Designing a Small Helical Binder for a Staphylococcal Glycosyltransferase

How does a small protein hold on to a helical surface where oily side chains lie among charged ones? Covering the oily groups frees them from water, but any polar group buried along the way needs a new partner. That is the problem posed by this site on a Staphylococcus glycosyltransferase.

The target sequence, possibly a single domain of the enzyme, is FVKIHNAPNHFQTEKIVGHFSIMVPTKRIDLLIEVAELVVKKDNAVKFHIYGEGSVKDKIAKMIEDKNLERNVFLKGYTTTPQKCLEDFKLVVSTSQYEGQGLSMIEAMISKRPVVAFDIKYGPSDFIEDNKNGYLIENHNINDMADKILQLVNNDVLAAEFGSKARENIIEKYSTESILEKWLNLFNS

The starting binder, with 92 residues and four helices, is MSREERIEQILRAFFRKNVDRYLDILLEAESREELKRRVRALLEEMQREGLRLFLEANPGVGEEEIPEKFEQIKALIDEMRIGKEMNEILAQ

Modelled complex:
């Protein structure tokens, strides 16, 4: 048994797209709602679960209502156990215009969930290798984001492959090369 | 394969194994108390494993040198990204 917490097999999961954020303007959850509208029009089985609280929550709730997305886009509120939520998702999406730490993206990748995110400076490109372990989308290109989401939710083999590579990339990035020479110097002393 | 290349492979495997274990702890821990407990156990295991690997690579090292080598290994672990993170968690 490789680990105590195993992400479930993608092929046994509903078409659920997850999102975690503090609900503030810089996260651009309004763009996520536009993406969800495009996705749902092409595949109404897809669900979006949005976790978080914040200043824009009421505005986002109104957007969901105005676009008639209540059956597909769910505001789930705050969670203290995002790792349990990740088990339900086929992928995680981010529309943030900047990333300070990207913890929800890292948690998704550790859980073998591929991430689809805008290609913003000092953020997703540090961990996502486009078309290998997730998708980096040109900033504000909601049509391309919707298309890539649809590719992953409808292809369990691809989503599982990307998810495995996502976790592998996090392990690689956390394994530091900068101190290897110091270890070698000690071991060869 | 040279001795240095063998040691490098061993060290890369050691780093990767313990990063994997650390990331599982971050994902699985359900309380601050559990997180600290598991992080402390991992840090101590890494320290002992690091010493064991060193001694296997350097069988001629005298018993009187071991305490100093152990301190050097602990310092190297503290310089790793996960070492810094684990120590921050334990200090909370």
């Amino acid at each position: 048994f490789v680990k105590i917490h195993n992400a479930p097999n993608h092929f046994q999961t509903e078409k659920i797209v997850g999102h975690f954020s503090i609900m503030v303007p810089t996260k651009r959850i309004d763009l996520l709602i536009e993406v969800a509208e495009l996705v749902v029009k092409k595949d109404n089985a897809v669900k979006f679960h949005i976790y978080g609280e914040g200043s824009v929550k009421d505005k986002i709730a109104k957007m969901i209502e105005d676009k008639n997305l209540e059956r597909n886009v769910f505001l789930k509120g705050y969670t203290t156990t995002p790792q349990k939520c990740l088990e339900d998702f086929k992928l995680v999406v981010s529309t943030s215009q900047y990333e300070g730490q990207g913890l929800s993206m890292i948690e998704a990748m550790i859980s073998k969930r591929p991430v689809v995110a805008f290609d913003i400076k000092y953020g997703p490109s540090d961990f996502i290798e486009d078309n290998k372990n997730g998708y980096l989308i040109e900033n504000h290109n909601i049509n391309d984001m919707a298309d890539k989401i649809l590719q992953l939710v409808n292809n369990d083999v691809l989503a599982a492959e990307f998810g495995s590579k996502a976790r592998e990339n996090i392990i690689e990035k956390y394994s530091t090369e900068s101190i290897l020479e110091k270890w070698l110097n000690l071991f060869n002393s | 394969m040279s001795r240095e290349e063998r040691i490098e492979q061993i060290l890369r495997a050691f780093f990767r194994k313990n990063v994997d274990r650390y990331l599982d702890i971050l994902l699985e821990a359900e309380s601050r108390e559990e997180l600290k407990r598991r992080v402390r156990a991992l840090l101590e295991e890494m320290q002992r494993e690091g010493l064991r690997l060193f001694l296997e690579a350097n069988p001629g090292v005298g018993e009187e040198e071991i305490p100093e080598k152990f301190e050097q290994i602990k310092a190297l672990i503290d310089e790793m990204r996960i070492g810094k993170e684990m120590n921050e968690i334990l200090a909370q």

All structures and binding outcomes here come from computer prediction, and none has been measured. Each candidate is compared with the template, the best design up to that point. Mutations are always in the binder.

Q: What happens with D20E, in the first helix?

A: It is predicted to improve binding, and becomes the template. D20 forms a salt bridge with the target's R167 and touches its I171. The longer E20 keeps only the contact with I171, so the contacts do not explain the gain.

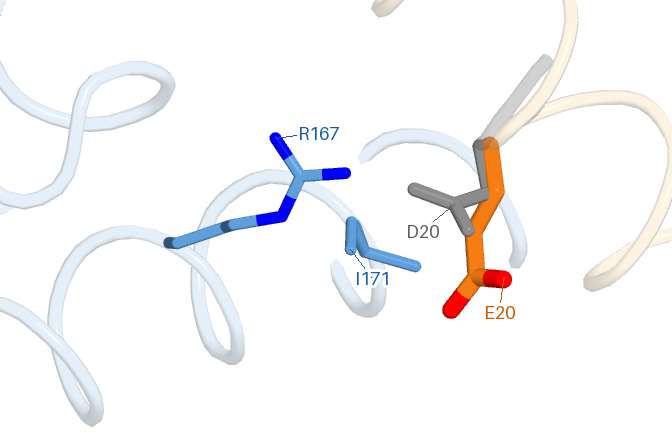
D20E beside the target's R167 and I171, with the old side chain gray, the new one orange and target residues blue. Only one of the repeated predictions is pictured each time, with dashes for its possible hydrogen bonds; only those that persist from model to model count as bonds in the text.

Q: What about L23F, one turn along?

A: This mutation is predicted to be helpful and is carried forward. Leucine lies against the target's I110, I171 and Y174, and phenylalanine reaches I170 as well. The broader ring probably fills this hydrophobic patch more completely.

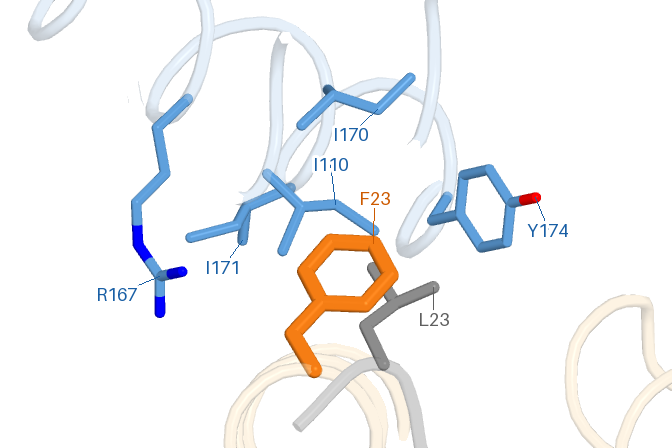
L23F with the target's I110, R167, I170, I171 and Y174.

Q: How do R16A and E79Y fare together?

A: They are predicted to impair binding severely, so the template stays. In the first helix, R16 rests against the target's I171, whereas alanine only grazes its S175. In the third, E79 contacts the target's I179 and pairs with its K182, while the uncharged tyrosine merely brushes I179. The binder's E20 gains a salt bridge to R167, but this seems too little compensation. Either mutation could be responsible.

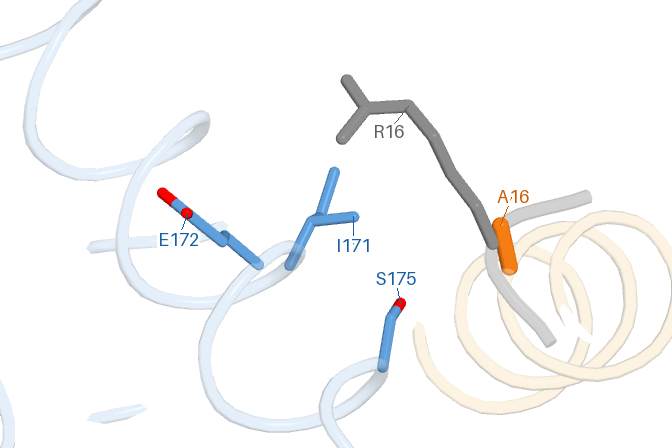
R16A with the target's I171, E172 and S175.

Q: Does I7L, early in the first helix, make a difference?

A: It is predicted to be harmless but no help, and is not kept. Both isomers touch the target's F187, as suits their similar size and oiliness. The binder's E4 also comes near the like-charged E181 of the target, with no evident net cost.

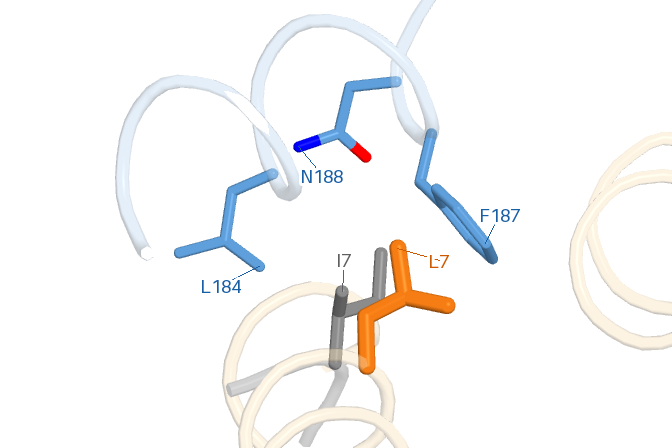
I7L with the target's L184, F187 and N188.

Q: And R81Q, in the fourth helix?

A: Predicted binding is about the same, and the template stands. Glutamine preserves the contact with the target's Y174, though a backbone hydrogen bond to its E177 disappears. Arginine's charge appears dispensable here.

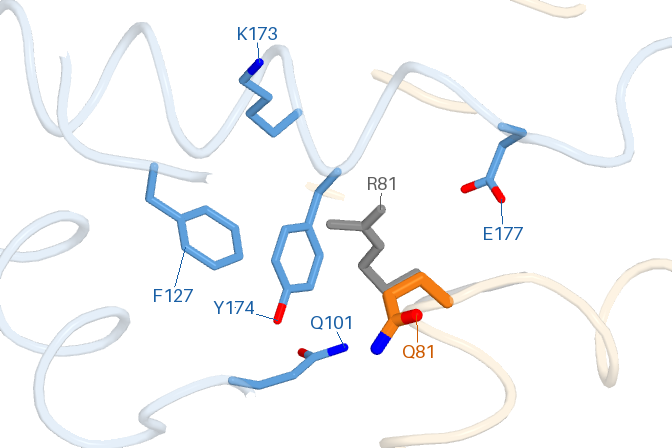
R81Q with the target's Q101, F127, K173, Y174 and E177.

Q: What follows from combining E20S with R32K?

A: The pair is predicted to improve binding, and both enter the template. Serine trades glutamate's contact with the target's I171 for a hydrogen bond to its R167. Position 32, in the second helix, has no lasting contact with the target as either residue. The small hydroxyl side chain offers a plausible explanation, but its effect is not isolated.

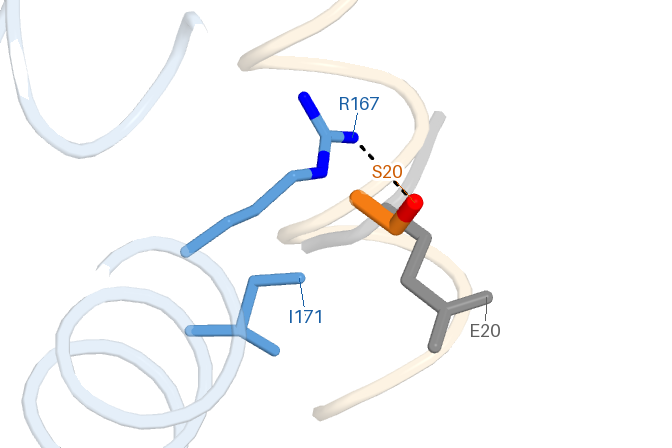
E20S with the target's R167 and I171.

Q: How does a candidate with R16L, L27Q and F54I do?

A: It is predicted to be very harmful and is dropped. Leucine at 16 touches the target's I171 and E172 but cannot keep arginine's salt bridge to E172. Glutamine at 27 replaces nonpolar contact with the target's I110 and S111 by hydrogen bonds to its S111 and R167. Isoleucine at 54, in the second helix, still meets the target's L186 and F187, though with a smaller side chain. Elsewhere some contacts form, while the binder's I82 leaves the target's Y174. The new hydrogen bonds apparently cannot offset the losses, but no single mutation can be blamed.

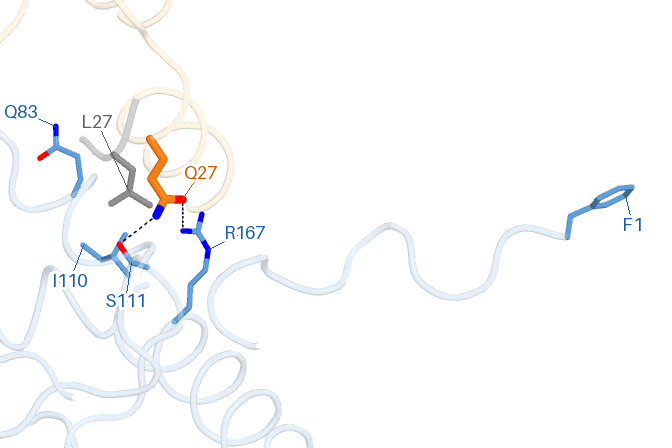
L27Q with the target's F1, Q83, I110, S111 and R167.

Q: What does E4T do near the binder's amino terminus?

A: It is predicted to leave binding essentially unchanged, and is not adopted. Glutamate hardly reaches the target's N188, while threonine hydrogen-bonds to it. At an exposed edge, such a bond may simply replace one with water.

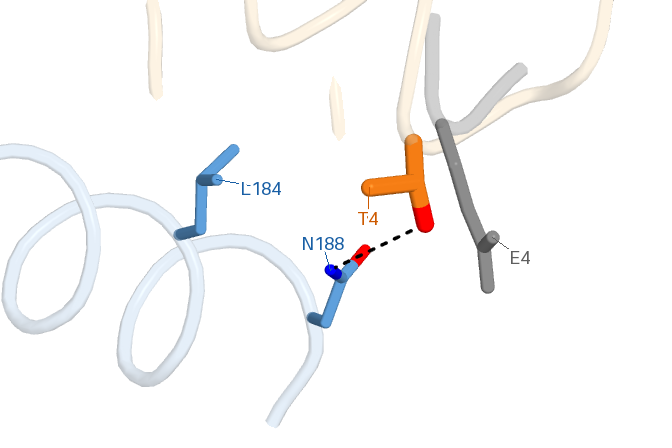
E4T with the target's L184 and N188.

Q: What if F23Y adds a hydroxyl to the ring?

A: That is predicted to impair binding sharply, and phenylalanine stays. Tyrosine keeps the target's I110 but loses I170, I171 and Y174. Other contacts go too, including those of the binder's L27 with S111 and its I82 with Y174. Since leucine and phenylalanine both fit, the likely trouble is a polar tip that this oily patch cannot accommodate.

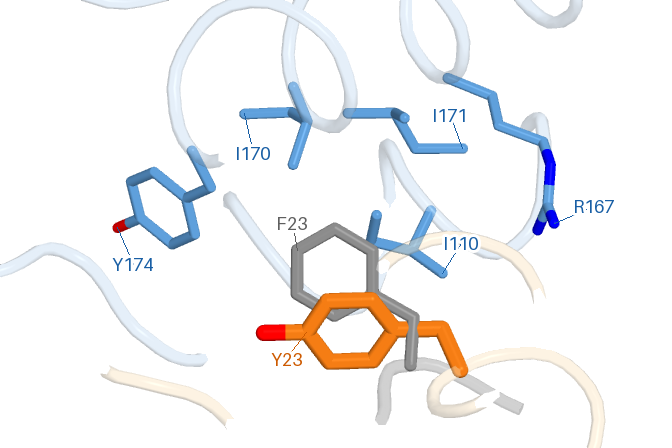
F23Y with the target's I110, R167, I170, I171 and Y174.

Q: What comes of L11K, L26K and A75G together?

A: The combination is predicted to be helpful and becomes the template. In the first helix, L11 lies among the target's L180, W183, L184 and F187. Lysine keeps L180, touches S175, forms a salt bridge with E172 and hydrogen-bonds to T176. Its carbon chain can cover oily surface while its charged tip finds polar partners.

The start of the helix also settles differently. The binder's R3 exchanges hydrogen bonds to the target's F187 backbone and N188 for a salt bridge to E181, its R3 and R6 meet L184, and its I7 leaves F187. Position 26 only skims the target, at I110 before and Q83 after, and position 75 has no stable contact either way. K11 is the most visible change, but the credit belongs to the set.

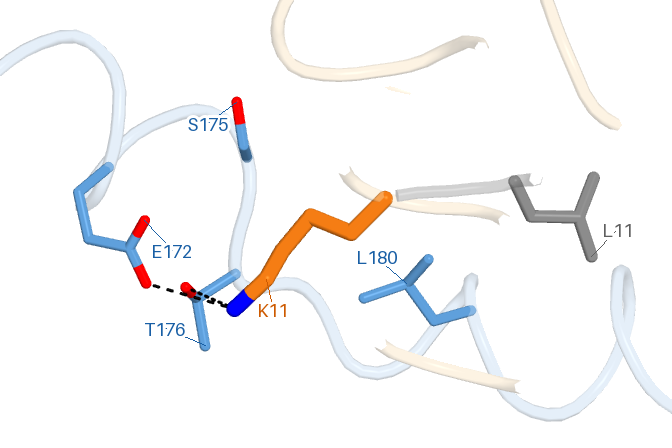
L11K with the target's E172, S175, T176 and L180, the old binder laid onto the new pose.

Q: How about R3I, V19I and R81N?

A: This candidate is predicted to impair binding and is set aside. Isoleucine at 3 loses the salt bridge to the target's E181 and most contact with its L184. I19 adds the target's S175 to valine's I171 and Y174. N81 retains arginine's contacts and adds a hydrogen bond to the target's Y174 backbone and closer contact with E177. The binder's I7 loses L180. The losses near the start of the first helix may outweigh the additions.

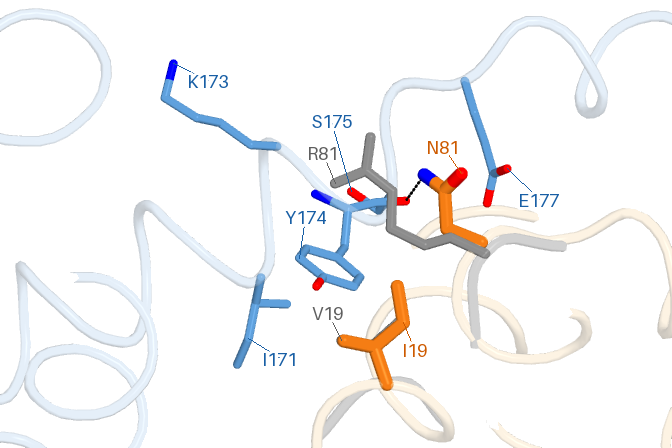
V19I and R81N with the target's I171, K173, Y174, S175 and E177.

Q: What is the effect of F15V, D24Y and F54W?

A: They are predicted to be highly harmful and are discarded. The binder cannot be placed reliably, so only the old contacts can be read. F15 covers the target's S175, I179, L180 and W183, D24 pairs with its R167, and F54 lies against its L186 and F187. Shrinking one ring, removing a charge or enlarging the other ring could each disturb the fit.

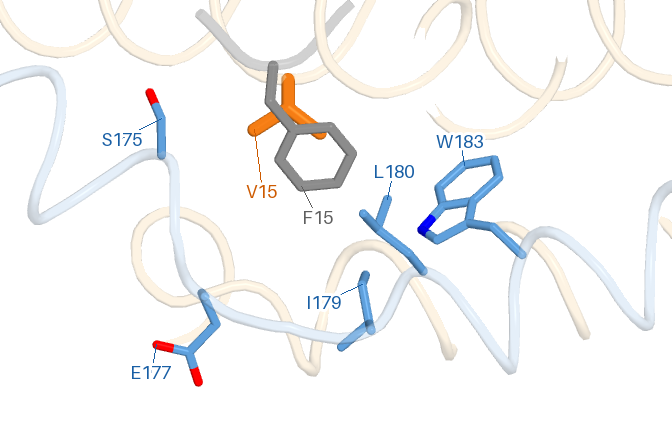
F15V with the target's S175, E177, I179, L180 and W183.

Q: And L76G alone, in the third helix?

A: A large loss of binding is predicted, so leucine remains. It nestles among the target's I179, K182, W183 and L186, whereas glycine makes only faint contact and misses L186. Contacts also shift farther away, with the binder's R3 losing its salt bridge to E181. Glycine probably leaves a cavity and may loosen the helix.

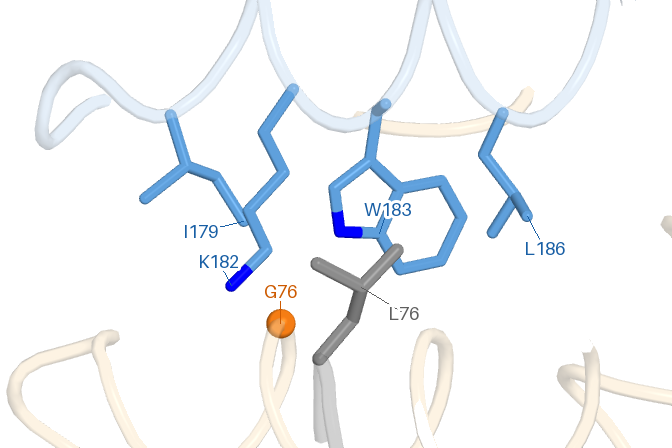
L76G with the target's I179, K182, W183 and L186.

Q: What does I7H bring?

A: It is predicted to be roughly neutral, and the template is unchanged. Histidine touches the target's L180 and L184 just as isoleucine now does, although the binder's K11 loses L180. Together with I7L, this suggests a tolerant position.

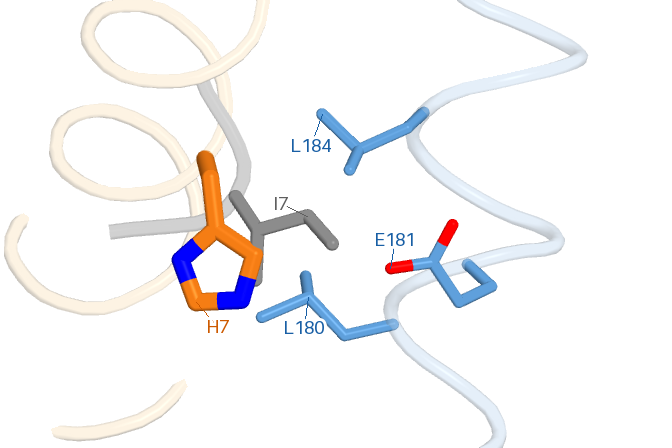
I7H with the target's L180, E181 and L184.

Q: Where do F15H, S20E and G50Y lead?

A: They are predicted to impair binding greatly, and none is kept. Histidine, smaller and more polar than phenylalanine, retains the target's S175, L180 and W183 but loses I179. E20 gives up serine's hydrogen bonds to the target's R167 and returns to I171. Tyrosine at 50, in the second helix, contacts the target's W183, which glycine scarcely reaches. New contacts appear elsewhere, but the binder's K11 lets go of S175 and T176. Poorer nonpolar cover, lost hydrogen bonds and crowding are all possible causes.

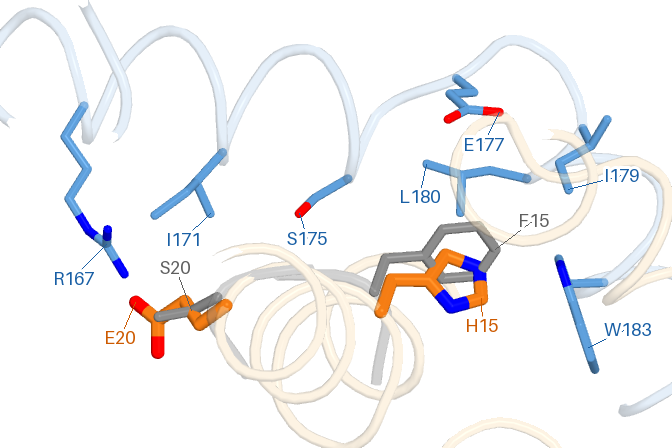
F15H and S20E with the target's R167, I171, S175, E177, I179, L180 and W183.

Q: What does F54D do by itself?

A: This mutation is predicted to be severely harmful and is not adopted. Phenylalanine covers the target's L186 and F187, and with aspartate no dependable bound arrangement emerges. A short, charged side chain is presumably costly to bury against these hydrocarbons.

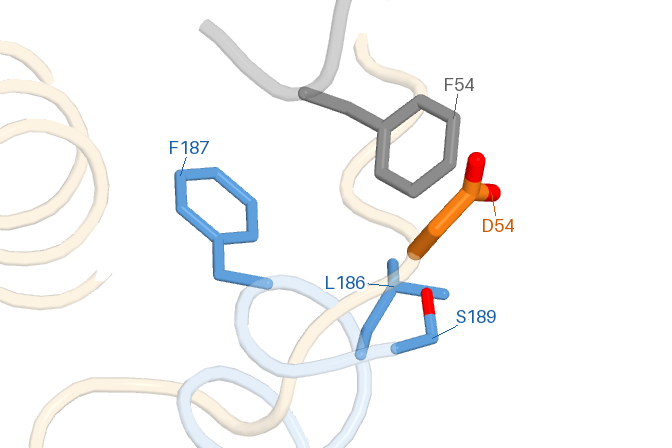
F54D with the target's L186, F187 and S189, the variant laid onto the earlier design's pose.

The best design overall carries L11K, D20S, L23F, L26K, R32K and A75G. It is predicted to bind far better than the start, and its interface is modelled with confidence.

Its sequence is MSREERIEQIKRAFFRKNVSRYFDIKLEAESKEELKRRVRALLEEMQREGLRLFLEANPGVGEEEIPEKFEQIKGLIDEMRIGKEMNEILAQ

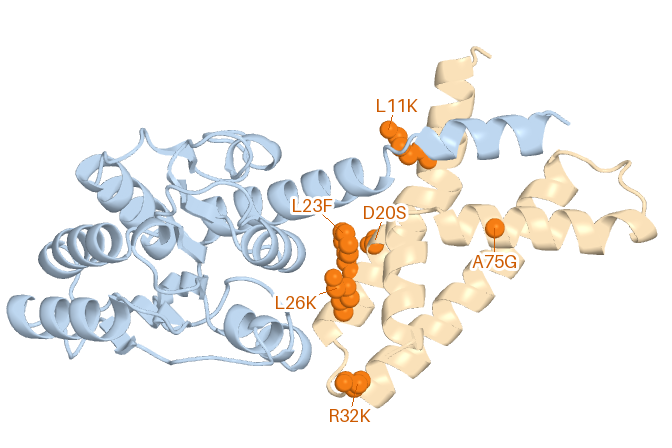
The final complex, with the target pale blue, the binder pale orange and side chains that differ from the start as orange spheres.

For this target, the predictions favor substantial nonpolar side chains over its oily patches. The clearest cases are the binder's F23 against I110, I170, I171 and Y174, its L76 against I179, K182, W183 and L186, and its F54 against L186 and F187. The binder's F15 and L27 appear to serve similarly, though they change only alongside other mutations.

Around these, the favored design matches polar groups to the target's charges: the binder's K11 and R16 to E172, R3 to E181, S20 and D24 to R167, and E79 to K182. Support for these pairings comes from combined mutations, so it is less certain. Binder positions 4, 7 and 81 tolerate the single substitutions tried. The predictions argue against a hydroxyl on the ring at 23, a negative charge at 54 or an empty space at 76, and against assuming that an extra hydrogen bond will pay.